A site that mixes charged and oily side chains poses a chemical dilemma: a binder has to cover nonpolar surface without stranding charges away from water. The target here, an ArsR family transcriptional regulator from Armatimonas, presented such a mixture on its helices, beside a short loop. The binder was a nanobody, whose three binding loops are called CDR1, CDR2 and CDR3. All structures and outcomes described here were computed, and none was measured.

Target sequence: MTNYTLDMPTLERIAPTIRVLSHPLRLRILDFLEKSGSPQRVTEIVDASEGAQQAIVSQQLKIMRDSGILSAERRGNCVYYSISNRASLYFLDCIRTHESN

Starting nanobody: EVQLVESGGGLVQPGGSLRLSCAASGFELQYIASIGWVRRAPGKGEELVARIAPVDGSTSYADSVKGRFTISADISKNTAYLQMNSLRVEDTAVYYCARSSLIRATLVSEWKYWGQGTLVTVSS

The two are predicted to dock like this:
């Protein structure tokens, strides 16, 4: 039997990430970024977001960056976003596994 | 365009070693869920040999190769490797590099973008 009790410091660390990810557009952004396998610009993310306006997508990207889920990197004159949070990738894995069954 | 190109196969005697390489293009290893190796032996189905998740370096191996094979990823070269030691005749197969959108991919059907493969022959 390998059921372990998670300690409170762990729960306190993880809960904010789960709260941020509890949002359809943010999940769509995660799904797109992992499938792309490379950092993406805002315009590419908007194109993948099924008609969401750029201002709304940019707002979500800022929220996700500020929470540590995404990293932003300047490459030339553009800012590129990528997934930088290990828990977010495992969360995405759980969703994909559930939906593929 | 996403491509995976395998190299390093060849003829080797039982007990020998080979290192396979998988050069990735069209994506960066550090941003995907997992990369791995699948093999197809003559007259047999496909077997997932090894998998690595670049985000944390976690790995898994088929029971048939545990302790003998080691998968690794070099982010700076965008290349995955399979170090194969203590090779046996049963390891003779075409080895394919592939990518999955699942960190914990365990079924061959979960692996995509297969390369053309590299032949490993283990024979006296």
């Amino acid at each position: 039997m390998t059921n372990y009790t998670l300690d409170m410091p762990t729960l306190e660390r993880i809960a904010p990430t789960i709260r941020v990810l509890s949002h359809p557009l943010r999940l769509r952004i995660l799904d797109f970024l992992e499938k792309s396998g490379s950092p993406q610009r805002v315009t590419e993310i908007v194109d993948a977001s099924e008609g969401a306006q750029q201002a709304i997508v940019s707002q979500q990207l800022k929220i996700m960056r500020d929470s540590g889920i995404l990293s932003a990197e300047r490459r030339g004159n553009c800012v590129y976003y990528s997934i930088s949070n290990r828990a977010s990738l495992y969360f995405l894995d759980c969703i994909r596994t559930h939906e593929s069954n | 365009e996403v491509q995976l190109v395998e190299s390093g196969g060849g003829l080797v005697q039982p007990g020998g070693s080979l290192r396979l390489s998988c050069a990735a293009s069209g994506f960066e290893l550090q941003y995907i869920a997992s990369i791995g190796w699948v093999r197809r032996a003559p007259g047999k189905g496909e077997e997932l040999v090894a998998r690595i998740a670049p985000v944390d370096g976690s790995t898994s191996y088929a029971d048939s190769v545990k302790g003998r094979f080691t998968i690794s990823a070099d982010i700076s070269k965008n290349t995955a490797y399979l170090q194969m030691n203590s090779l046996r005749v049963e390891d003779t197969a075409v080895y394919y590099c592939a990518r999955s959108s699942l960190i914990r991919a365990t079924l061959v059907s979960e692996w995509k973008y297969w390369g053309q493969g590299t032949l490993v022959t283990v024979s006296s």

Residues are numbered sequentially along each chain, not by an antibody scheme. Each step edited the best nanobody so far, called the template, and was judged against it.

The first step put phenylalanine in place of Val55, a CDR2 residue that rested against the target's Arg86 and Leu89. The variant showed essentially unchanged predicted binding and was not kept. The ring touched the same two residues, while the binder's Ser58 lost a hydrogen bond to target Tyr90. In this setting, the added bulk found no new partner.

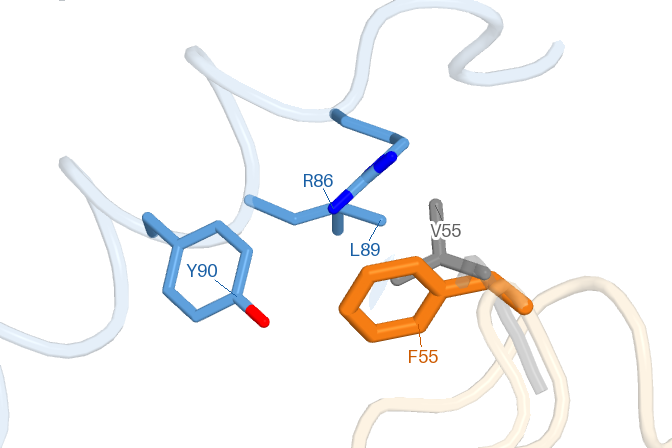
Phenylalanine (orange) in place of Val55 (gray), with target Arg86, Leu89 and Tyr90 in blue. Dashes in these pictures mark polar contacts in a single prediction; only those that persist from model to model count as bonds in the text.

Next came alanine in place of Lys112, a CDR3 residue with no lasting hold on the target. The modelled complex seemed about as tightly bound, and the template stood. Alanine made no contact either, so the lysine's charge probably mattered little.

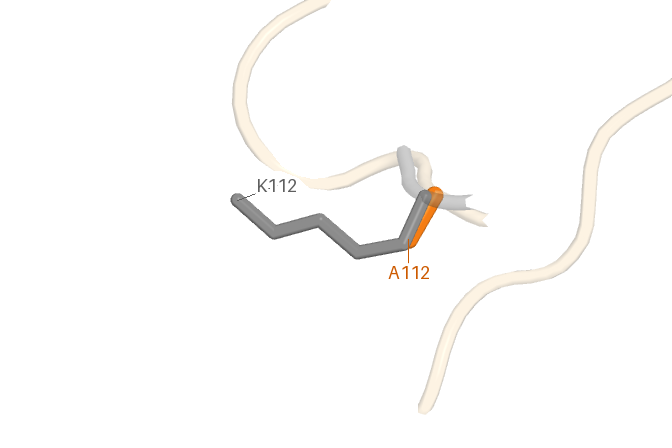
Alanine in place of Lys112, with no target residue near enough to draw.

The third step tried alanine in place of Gly26, in CDR1, which also lacked a steady partner. Binding was predicted to be preserved, and glycine stayed. Alanine did not engage the target. The binder's Ile32 did gain contact with target Gly37, and its Arg99 a hydrogen bond to the backbone of target Glu34, but to no evident benefit.

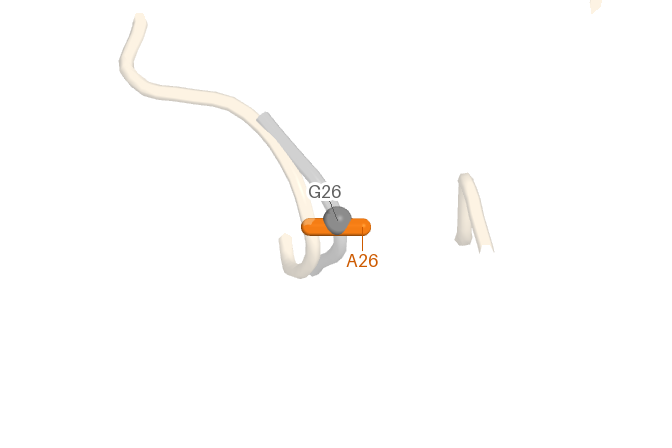
Alanine in place of Gly26, with no target residue near enough to draw.

The fourth step put leucine in place of Ala33, in CDR1, which touched target Glu34 and hydrogen-bonded to it through its own backbone. For this variant, binding was expected to be stronger, and it became the template. Leucine kept both interactions and reached target Leu89 and Asp93, probably filling space that a methyl group had left open.

Its neighbours adjusted too. The binder's Val55 gained a backbone hydrogen bond to target Arg86, and its Ser101 settled against target Arg96, while its Asp56, Ser58 and Ile103 let go of target Arg86, Tyr90 and Leu89, respectively.

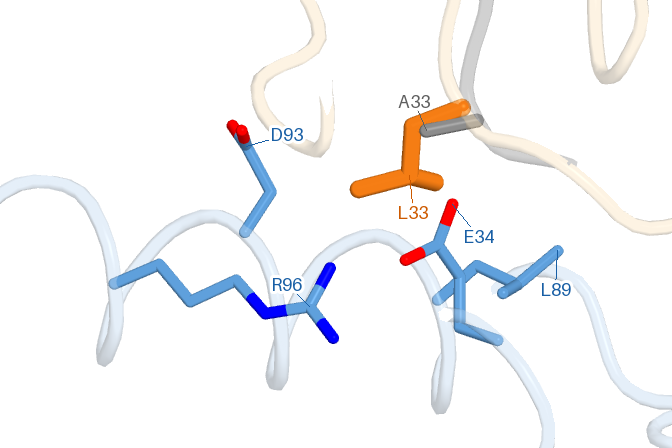
Leucine in place of Ala33, with target Glu34, Leu89, Asp93 and Arg96.

The fifth step put histidine in place of Tyr31, whose ring lay across target Gly37, Ser38, Pro39 and Ser82 from CDR1. This nanobody was predicted to bind more loosely and was set aside. Histidine retained only Gly37. Aromatic faces pack well against proline and exposed backbone, and the smaller, more polar ring apparently could not span the patch.

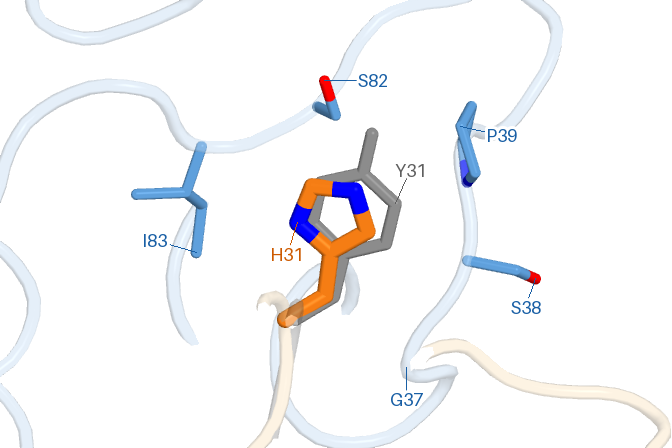
Histidine in place of Tyr31, with target Gly37, Ser38, Pro39, Ser82 and Ile83.

Valine in place of Leu33 then altered the residue touching target Glu34, Leu89 and Asp93. The variant showed greatly reduced predicted binding, so leucine stayed. Valine held Glu34 but reached neither of the others, and the binder's Tyr31 slipped off target Ser38. Being hydrophobic was apparently not enough without the length to cross the gap.

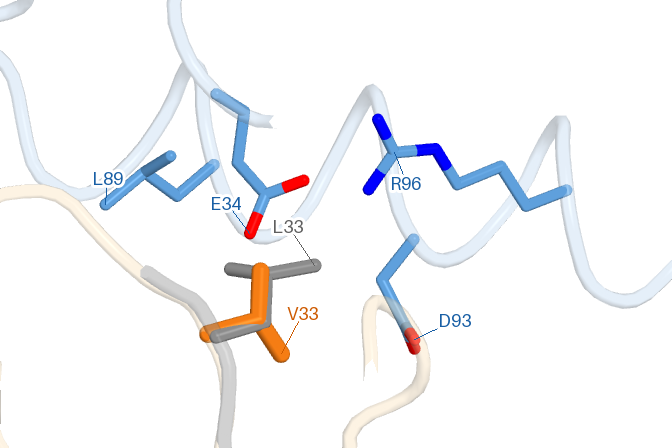
Valine in place of Leu33, with target Glu34, Leu89, Asp93 and Arg96.

The seventh step put tyrosine in place of Arg99, a CDR3 residue that hydrogen-bonded to the backbone of target Lys35. The modelled complex seemed far more loosely bound, and the edit was dropped. No reliable arrangement of the two proteins emerged. Arginine's flexible, positive side chain suits the exposed carbonyls at a helix end, a role that a stiff, neutral ring probably could not fill.

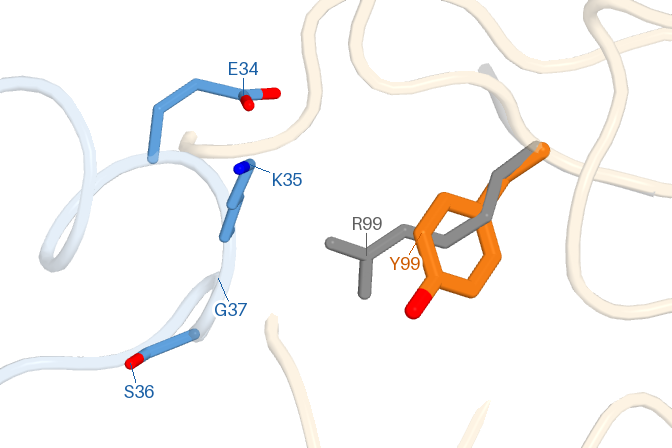
Tyrosine in place of Arg99, laid onto the template's pose, with target Glu34, Lys35, Ser36 and Gly37.

The eighth step tried asparagine in place of Glu28, in CDR1, which shared a backbone-to-backbone hydrogen bond with target Gly37. Predicted binding was impaired, and glutamate stayed. The hydrogen bond survived, so the contacts did not explain the loss. A change in charge or in the loop's preferred shape may have contributed.

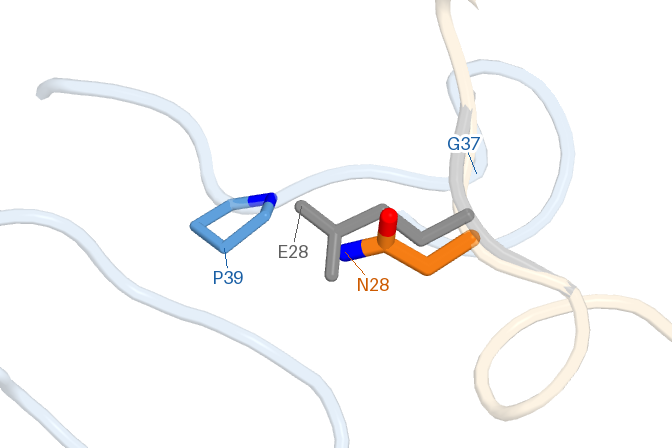
Asparagine in place of Glu28, with target Gly37 and Pro39.

The ninth step combined glutamine in place of Tyr31 with histidine in place of Ile103. The tyrosine had covered the target's loop and Ser82, while the isoleucine, in CDR3, touched target Tyr90 and Asp93 and bonded to the latter through its backbone. This nanobody was predicted to bind far more loosely and was discarded. It could not be placed on the target with confidence. Both edits made packing residues more polar, but their effects could not be separated.

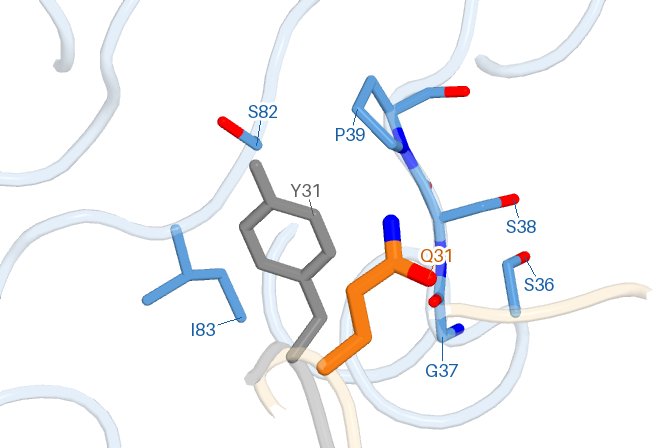
Glutamine in place of Tyr31, laid onto the template's pose, with target Ser36 to Pro39, Ser82 and Ile83.

Histidine in place of Arg99 revisited the link to the backbone of target Lys35. Binding was expected to be much weaker than the template's, and arginine stayed. Again there was no trustworthy pose to inspect. Histidine is shorter and mostly neutral, so this result, like tyrosine's, suggested a need for arginine's reach, its charge, or both.

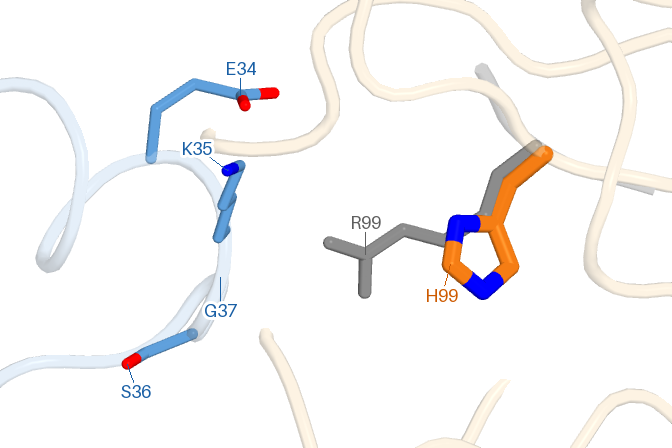
Histidine in place of Arg99, laid onto the template's pose, with target Glu34, Lys35, Ser36 and Gly37.

The eleventh step paired asparagine in place of Phe27 with threonine in place of Glu28. Both CDR1 residues had met target Gly37, the first by packing and the second through its backbone. The variant showed sharply reduced predicted binding and was not kept. The nanobody shifted, with Asn27 only grazing the target's loop and Ser82, and Thr28 holding nothing steadily. Its Tyr31 left that loop for target Ser84 and Leu89, and its Val2 moved against Gly37. Together, the edits seemed to have put CDR1 out of register.

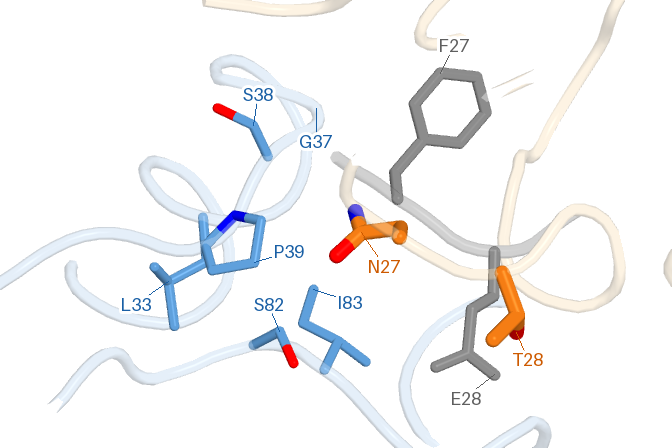
Asparagine and threonine in place of Phe27 and Glu28, with the old binder laid onto the new pose beside the target's Leu33, Gly37 to Pro39, Ser82 and Ile83.

The twelfth step put histidine in place of Leu33 and asparagine in place of Ile103, residues that between them covered target Glu34, Leu89, Tyr90 and Asp93. The modelled complex seemed much more loosely bound, and the template stood. No dependable binding geometry was found. Burying polar groups without partners is costly, which may explain the result, though neither edit could be blamed alone.

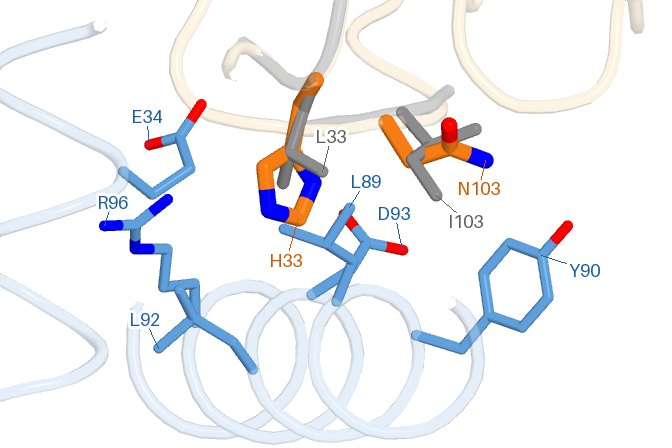
Histidine and asparagine in place of Leu33 and Ile103, with target Glu34, Leu89, Tyr90, Leu92, Asp93 and Arg96.

Phenylalanine in place of Leu33 again changed the side chain lying against target Glu34, Leu89 and Asp93. Predicted binding was preserved, and leucine remained. The ring kept those contacts and added target Leu92, but the binder's Val55 stopped packing against target Arg86. The space evidently accepted a larger hydrophobic group, with gain and loss perhaps cancelling.

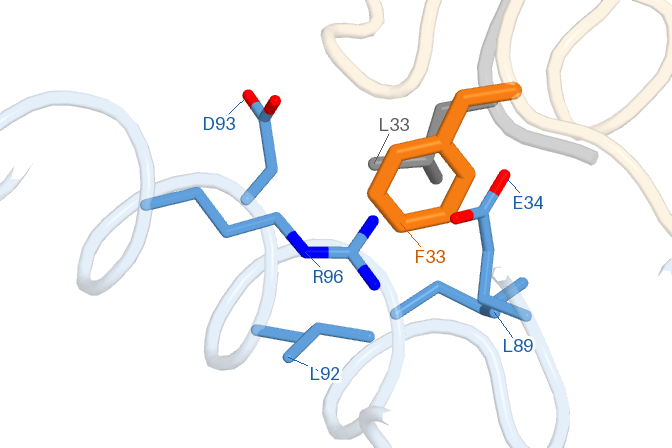
Phenylalanine in place of Leu33, with target Glu34, Leu89, Leu92, Asp93 and Arg96.

The fourteenth step tried valine in place of Ile103, which leaned on target Tyr90 and Asp93. Binding was expected to be weaker than the template's, so isoleucine stayed. Valine kept both partners and the backbone bond to Asp93, although the binder's Val55 lost its backbone bond to target Arg86. Removing a single carbon may have loosened the fit along this helix.

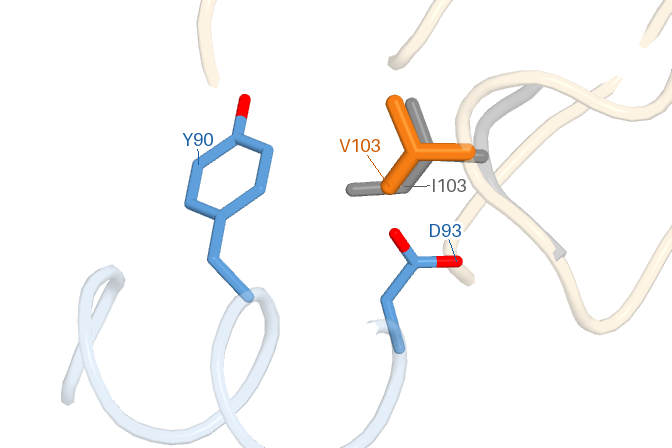
Valine in place of Ile103, with target Tyr90 and Asp93.

Next was asparagine in place of Glu110, a CDR3 residue without a persistent target contact. This nanobody was predicted to bind much like the template, which was retained. Asparagine found no partner either, consistent with a position outside the working interface.

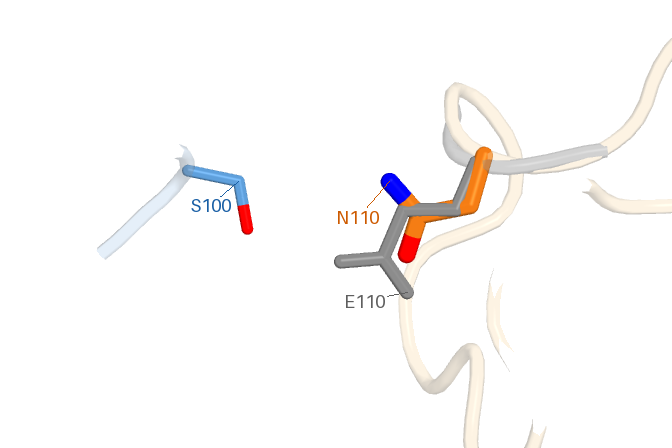
Asparagine in place of Glu110, with target Ser100.

The sixteenth step returned to phenylalanine in place of Val55. By now the valine both touched target Arg86 and Leu89 and made a backbone hydrogen bond to Arg86. The variant showed improved predicted binding and became the template. Phenylalanine kept these interactions and reached the aromatic target Tyr90, although the binder's Ser101 lost its hydrogen bond to target Glu34 and its packing against target Arg96.

The same edit had made little difference in the first step, and the two backgrounds differed only at position 33. Leucine there had probably seated the nanobody so that the ring could find a further partner.

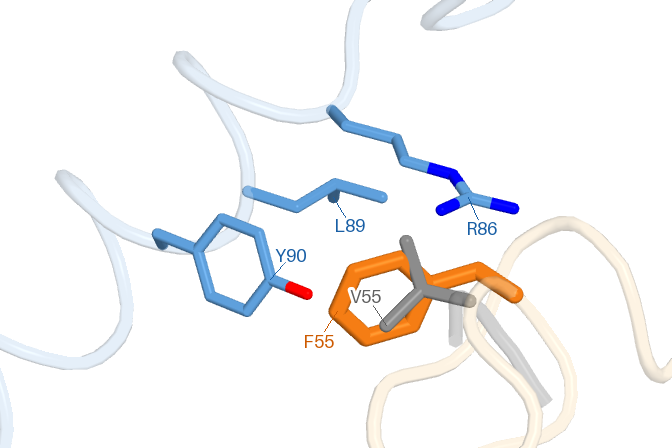
Phenylalanine in place of Val55, with target Arg86, Leu89 and Tyr90.

The seventeenth step made two CDR3 edits, phenylalanine in place of Ser101 and leucine in place of Thr106. The serine had a backbone hydrogen bond to target Arg96, and the threonine had no regular partner. The modelled complex seemed more tightly bound, and both edits were kept. Phe101 preserved the bond and lay against target Lys35 and Arg96, whose long, positive side chains make good neighbours for a ring. The binder's Arg99 also gained a salt bridge with target Glu34. Leu106 made no steady contact, so Phe101 was the likelier contributor, but neither edit was tried alone.

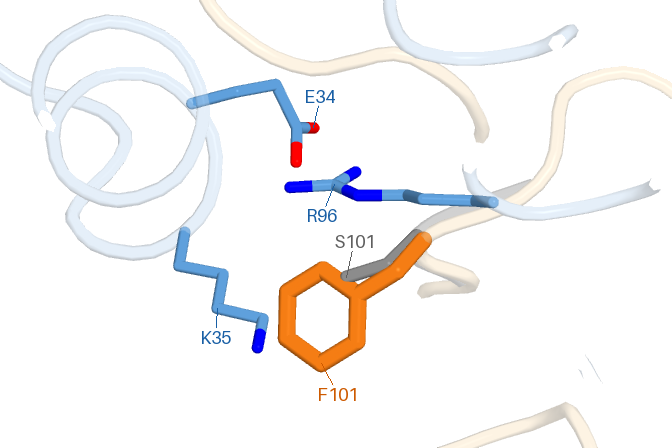
Phenylalanine in place of Ser101, with target Glu34, Lys35 and Arg96.

The best design thus carried Leu33, Phe55, Phe101 and Leu106. It was predicted to bind far better than the starting nanobody, with a confidently modelled interface.

Final nanobody: EVQLVESGGGLVQPGGSLRLSCAASGFELQYILSIGWVRRAPGKGEELVARIAPFDGSTSYADSVKGRFTISADISKNTAYLQMNSLRVEDTAVYYCARSFLIRALLVSEWKYWGQGTLVTVSS

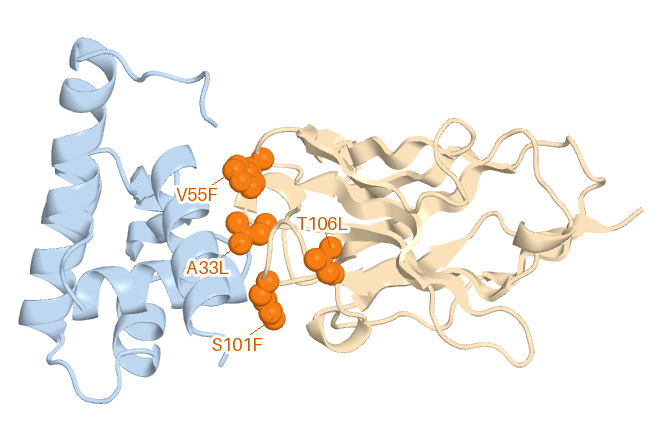
The final complex, with the target pale blue, the binder pale orange and the side chains that differ from the start as orange spheres.

Against this target's helices, the predictions favored hydrophobic side chains with enough reach. Binder position 33 needed leucine or phenylalanine to meet target Leu89 and Asp93. With Leu33 present, position 55 preferred phenylalanine beside target Tyr90, and position 103 preferred isoleucine to valine. A ring at 101, against target Lys35 and Arg96, was favored at least in company with Leu106.

Around that core, the predictions favored keeping the binder's Phe27, Glu28 and Tyr31 on the target's loop, and its Arg99 beside target Glu34 and Lys35. They argued against shortening the packing side chains, exchanging them for polar ones, or trading that arginine for a ring. Single edits at binder positions 26, 110 and 112, which had no steady contact, offered little either way.